Client: The target is the SWIM-type domain-containing protein from Aeropyrum.

Target sequence: MRDACLEYLALEPDEVLGHSGRFVRLEPGGGQGVWVYLGESRDYILVEGLYCSCPSMAGSLVKGGWGCKHLRGLKAAVSSGRFRRVSVEPGEVRQVVLEVYSTGLAVTVRRRLSAG

Starting minibinder: MKRLSKEEQEELIERLLKSKGISEETLEILEILAGDPNFDLREFIREVAKKYAPGNPKFQKRAERLAESVDEMSEEAKILLMLAFFEAIKELNQ

This is the structural model for those sequences.
Amino acid sequence: MRDACLEYLALEPDEVLGHSGRFVRLEPGGGQGVWVYLGESRDYILVEGLYCSCPSMAGSLVKGGWGCKHLRGLKAAVSSGRFRRVSVEPGEVRQVVLEVYSTGLAVTVRRRLSAG
Amino acid sequence: MKRLSKEEQEELIERLLKSKGISEETLEILEILAGDPNFDLREFIREVAKKYAPGNPKFQKRAERLAESVDEMSEEAKILLMLAFFEAIKELNQ
């Protein structure tokens, strides 16, 4: 009766990554929210506890596993409150998703963080 | 709201599974599916996992976990969940 989902829900948070300041919550708010991880070379989209757009996530699911270091990091960022917030309009989440998949960078999010 | 027949839904699902990468068309299809009042995302996740990943019981159990979460999701989270689901299935079919 053991399955990969239960094992990953019990995984340790990645405290080092979670305290890095690389996690950004997109706010219009609602549900689990949509998050961006700001990487050194690539950015990723996350939904807390469910999804990360990084290659390790798809590979883990295929092998019957769960998650990636970014989801473990997000778990720590959420529980510690160490994340930033960016306000977005409803259509801008869609735009950020397309940016990440097409260019590898959350251009809109990075721009708004720079303007502050 | 646009209502889709079962045949129309299956056609859109097949287009998603054949697509390479994530594009504007990908998001349009997901938005059409999620906006259909007859569309049951929970059942969709279960049935697609059963049909396209029959030899992977761990993935099917994971799909059930995902399906249990959909009632409280925002529209954006639903779209991203469907994206993740289709990308994982496409990875299985490599």

Consultant: All structures and outcomes here are computed predictions, plausible but not verified by measurement.

Client: What do the binder substitutions K61R and R62N do in the first round?

Consultant: Predicted affinity is about unchanged, so the start remains the baseline. Both sit in helix 4, where position 61 makes no lasting target contact either way. Binder R62 lies against target L61 and W66 and hydrogen-bonds to the backbone of target G65. Asparagine keeps that bond, adds one to target L61 and rests on G64, which may offset the lost packing.

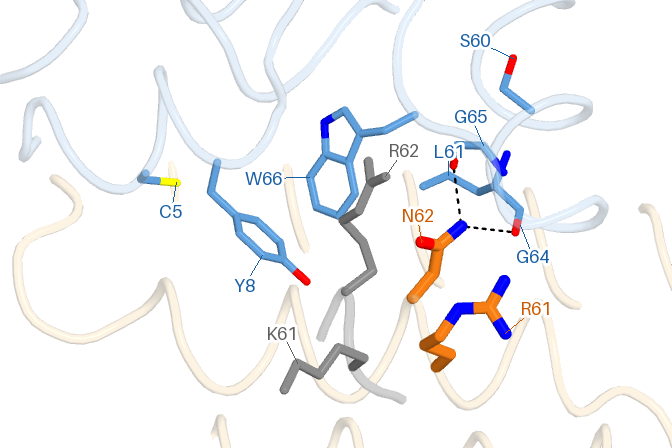
Binder R62N and K61R near target L61, G64, G65 and W66, with old side chains gray, new ones orange and target residues blue. Each close-up shows one of several predicted models, with close polar atoms joined by dashes; the discussion ignores those that don't recur across predictions.

Client: What about E28D and A84G?

Consultant: The design ranks higher and becomes the baseline. In helix 2, binder E28 only grazes target R94, whereas the shorter aspartate forms a salt bridge with it. In helix 5, glycine loosens position 84's contact with target Y51. Binder L81 gains target L50, while binder E24 loses its bridge to R94. Either substitution could be responsible.

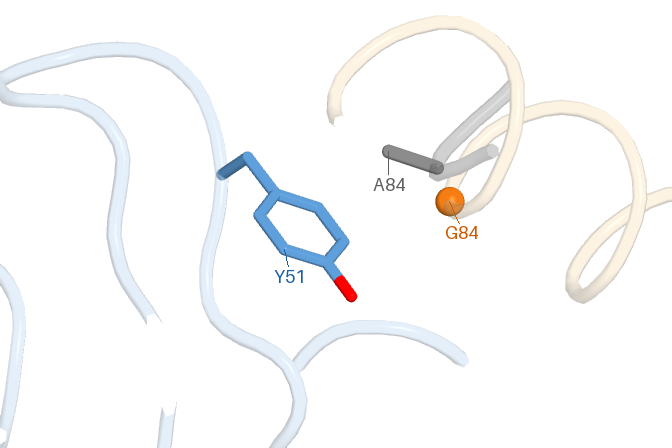
Binder A84G beside target Y51.

Client: And G35S with M73N on top of those?

Consultant: Predicted affinity rises, and both carry forward. Neither new residue holds the target, and loop position 73 gives up packing against target L50. However, binder V70 now meets L50, and binder S69 and N56 hydrogen-bond to target Q32 and V62, respectively. The benefit may therefore be indirect.

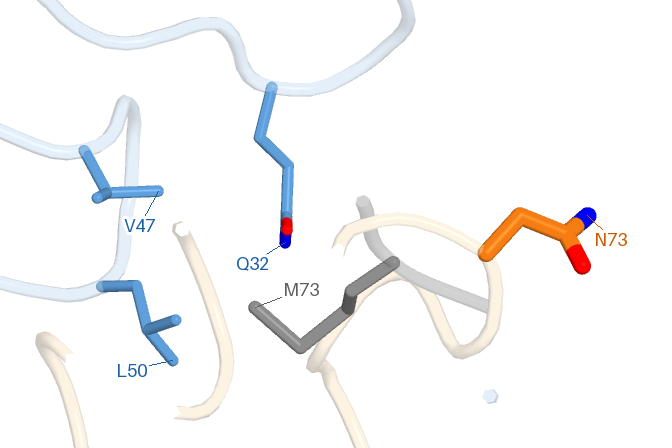
Binder M73N with target Q32, V47 and L50.

Client: How does R62N fare alongside S23T?

Consultant: It ranks level with the baseline, which stays. Loop position 23 only brushes target L98 either way. In this baseline, binder R62 also has a salt bridge to target E7. Asparagine loses it but bonds to the backbone of target L61 and G65, suggesting that the charge is dispensable.

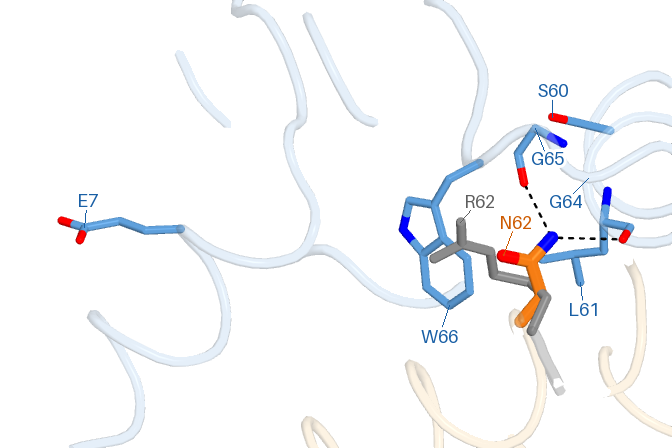
Binder R62N among target E7, L61, G65 and W66.

Client: What happens with V70S and E91V?

Consultant: Predicted affinity falls. In helix 5, valine lies against target V62 just as glutamate does. The small, polar serine at loop position 70 lets go of target L50. That lost hydrophobic contact is a plausible cause, though binder R62 also loses its bridge to target E7.

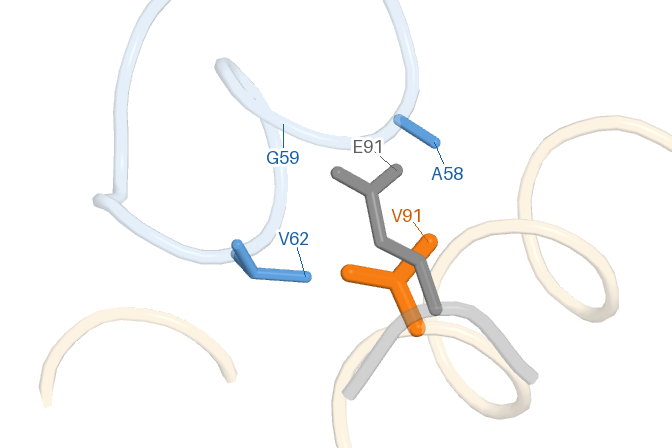
Binder E91V near target A58, G59 and V62.

Client: And R62T with D71E?

Consultant: That pair ranks far lower. Threonine reaches target L61 but loses arginine's contacts with E7, G64, G65 and W66. At binder loop position 71, the backbone hydrogen bond to target Q32 disappears. Both losses may contribute.

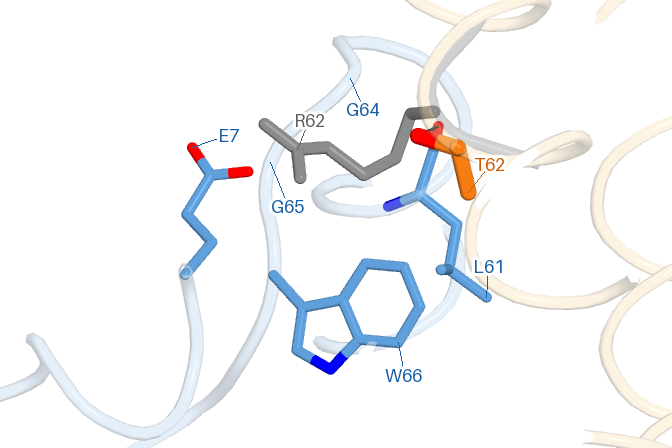
Binder R62T with target E7, L61, G65 and W66.

Client: What do R62F and A77L give?

Consultant: A large fall in predicted affinity. Phenylalanine's side chain cannot donate hydrogen bonds, and it retains only packing against target L61. Leucine in helix 5 makes fuller contact with target V47, but the binder shifts and its loop loses target Q32 and L50. Either substitution might drive the shift.

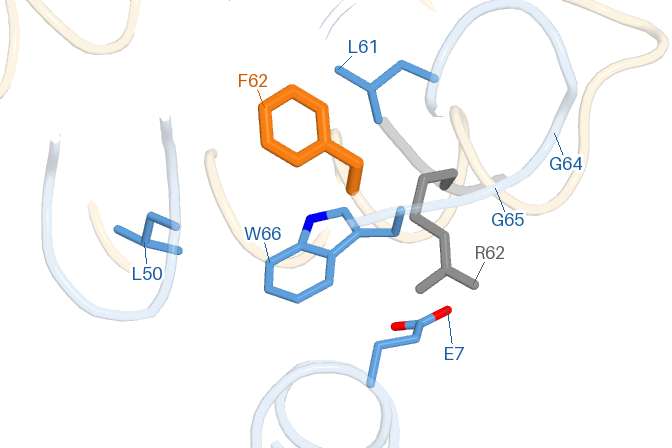
Binder R62F near target E7, L50, L61 and W66.

Client: How about E76W and A77M?

Consultant: The design ranks lower. Both helix 5 residues touch more of the target: tryptophan extends from V93 to R94 and V97, and methionine lies against V47 and L50. Meanwhile, binder N56 and S69 lose hydrogen bonds, and binder R62 changes backbone partners. Added bulk here may disturb the fit elsewhere.

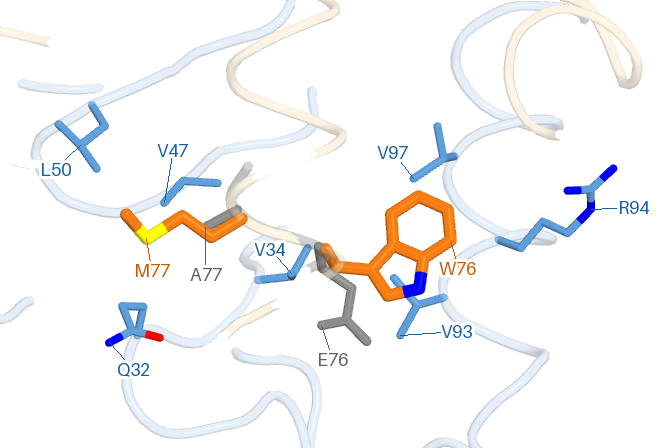
Binder E76W and A77M with target V47, L50, V93, R94 and V97.

Client: What comes of L66I and E91A?

Consultant: Predicted affinity drops. Binder L66, in helix 4, rests against target L50 and W66, which isoleucine, branching nearer the backbone, only skims. Alanine at 91 likewise scarcely reaches target V62. Thinner packing at either site could explain it.

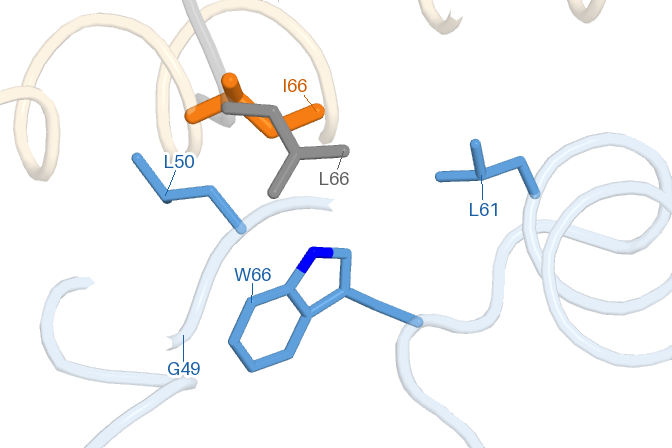
Binder L66I beside target L50, L61 and W66.

Client: And the round with R62S and L92P?

Consultant: It ranks below the baseline. Serine bonds to the backbone of target L61 and G65, much as asparagine does, but loses target E7 and W66. Proline removes binder L92's contact with target V62 and may fray the end of helix 5. Their effects cannot be separated.

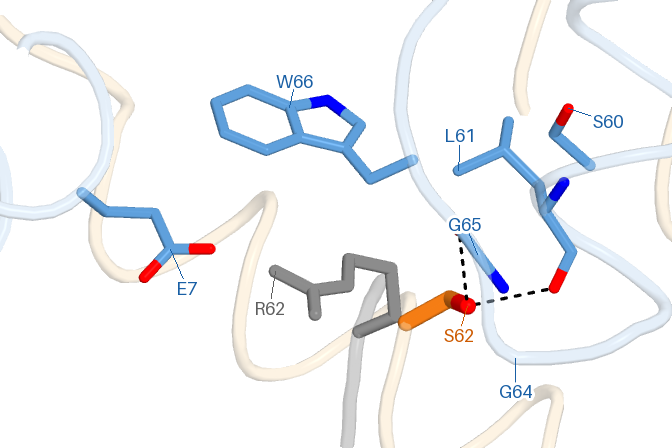
Binder R62S among target E7, L61, G64, G65 and W66.

Client: What about N56D with R62P?

Consultant: Predicted affinity falls sharply. Binder loop residue N56 hydrogen-bonds to the backbone of target V62, and aspartate, lacking the amide donor, does not. Proline touches target Y8 and G64 but replaces none of arginine's polar contacts, and it may distort helix 4.

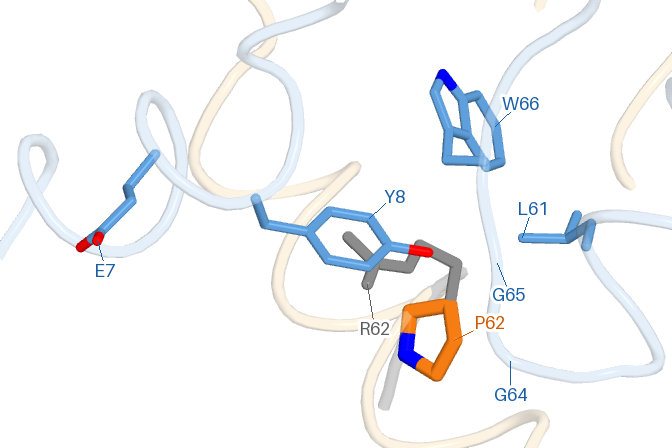
Binder R62P with target E7, Y8, G64 and G65.

Client: How do S23A and V70T do?

Consultant: They rank much lower. Binder position 23 stays at the margin of target L98. Threonine resembles valine in shape but replaces a methyl with a hydroxyl, and it loses target L50. The neighboring binder S69 and D71 also lose their backbone bonds to target Q32, so V70 may help seat this stretch.

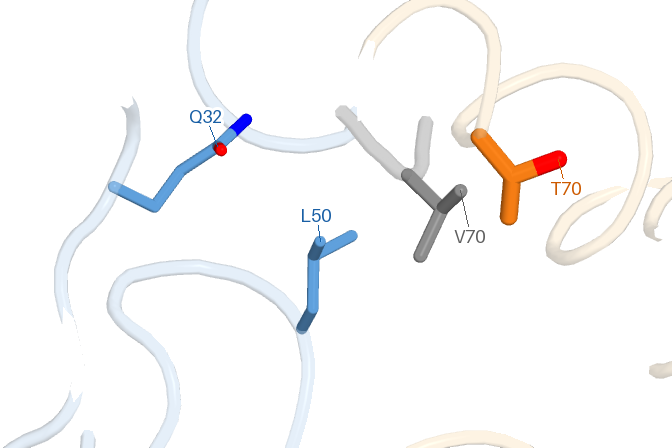
Binder V70T beside target Q32 and L50.

Client: What follows from E31N and E68D?

Consultant: Predicted affinity holds roughly steady, and the baseline stays. In helix 2, binder E31 forms a salt bridge with target R94, which the neutral asparagine only grazes. The loss may be tolerated because binder D28 also pairs with that arginine. Binder position 68, in helix 4, makes only glancing contact with target M1 as either acid.

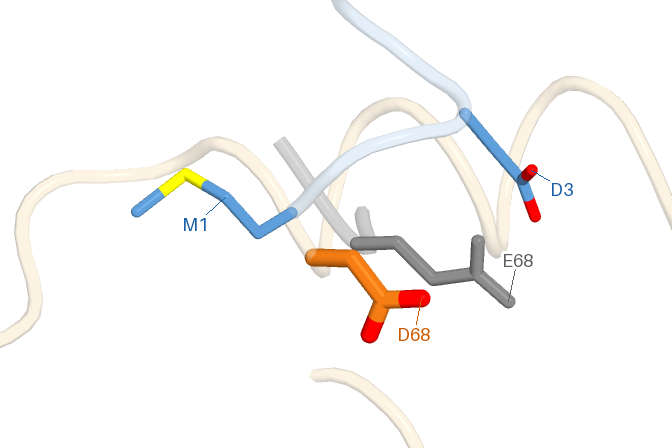
Binder E68D near target M1 and D3.

Client: And E24D with V70S?

Consultant: Predicted affinity is far lower. In helix 2, aspartate keeps the backbone bond to target R94 and adds a salt bridge, but gives up packing against target L98. Serine hardly reaches target L50, and the bonds to target Q32 vanish again. Every polar replacement of binder V70 accompanies a fall, though always with a second substitution.

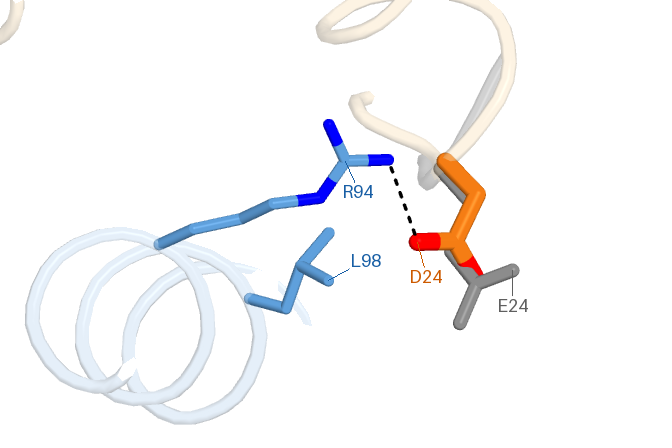
Binder E24D beside target R94 and L98.

Client: What do E24I and R62L do?

Consultant: The ranking drops steeply. Isoleucine keeps target L98 but loses the backbone bond to target R94. Leucine preserves packing against target L61 and W66 without arginine's polar contacts, suggesting that packing alone is insufficient at binder position 62.

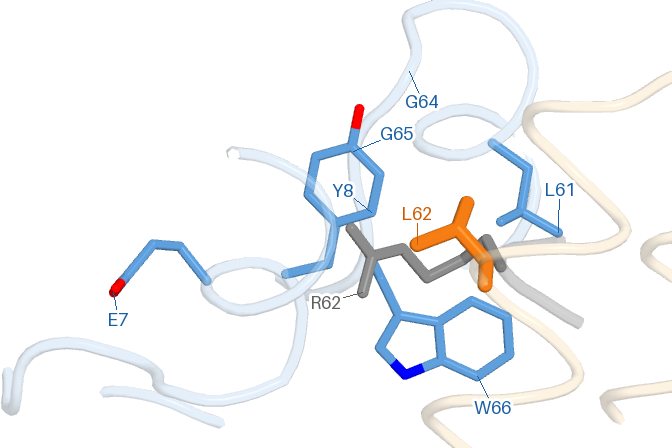
Binder R62L among target E7, L61, G65 and W66.

Client: What about S35G and L66M?

Consultant: Predicted affinity rises, making this the baseline. Position 35 returns to glycine, still without a lasting target contact. Methionine keeps target L50 and trades W66 for L61, while binder F59, L83 and E91 gain packing against target V62, Y101 and A58, respectively. Its flexible, unbranched chain may fit better than leucine or isoleucine, though the reversion could contribute.

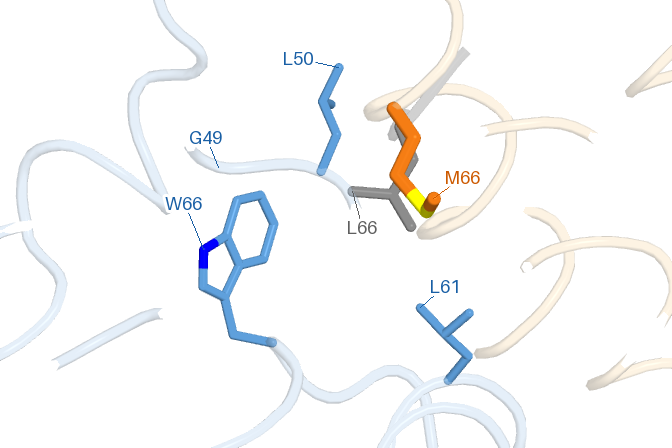
Binder L66M with target L50, L61 and W66.

Client: Which design is best overall?

Consultant: That one, carrying E28D, L66M, M73N and A84G. It ranks far above the start, with a confidently predicted interface.

Final sequence: MKRLSKEEQEELIERLLKSKGISEETLDILEILAGDPNFDLREFIREVAKKYAPGNPKFQKRAERMAESVDENSEEAKILLMLGFFEAIKELNQ

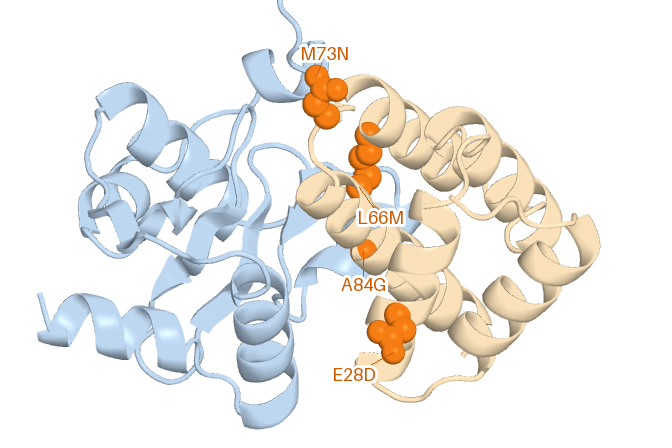
The final complex, with the target pale blue, the binder pale orange and side chains that differ from the start as orange spheres.

Client: So what does this target want from a binder?

Consultant: The predictions favor hydrophobic packing bordered by polar contacts. Binder L80 covers target V34, I45, V47 and Y51, and binder L27 meets target R94, V97 and L98, though neither position is varied. Around target L50 and L61, they favor methionine at binder 66 and valine at 70. Target R94 pairs with acidic side chains, with aspartate at binder 28 in the best design, while the acid at 31 appears dispensable. Binder 62 seems to need a hydrogen-bond donor that reaches the target backbone around G65, such as arginine or asparagine.

With the caution that substitutions come in pairs, the predictions disfavor hydrophobic residues, threonine or proline at binder 62, polar residues at 70, extra bulk at 76 and 77, and weakened packing at 66 and 92.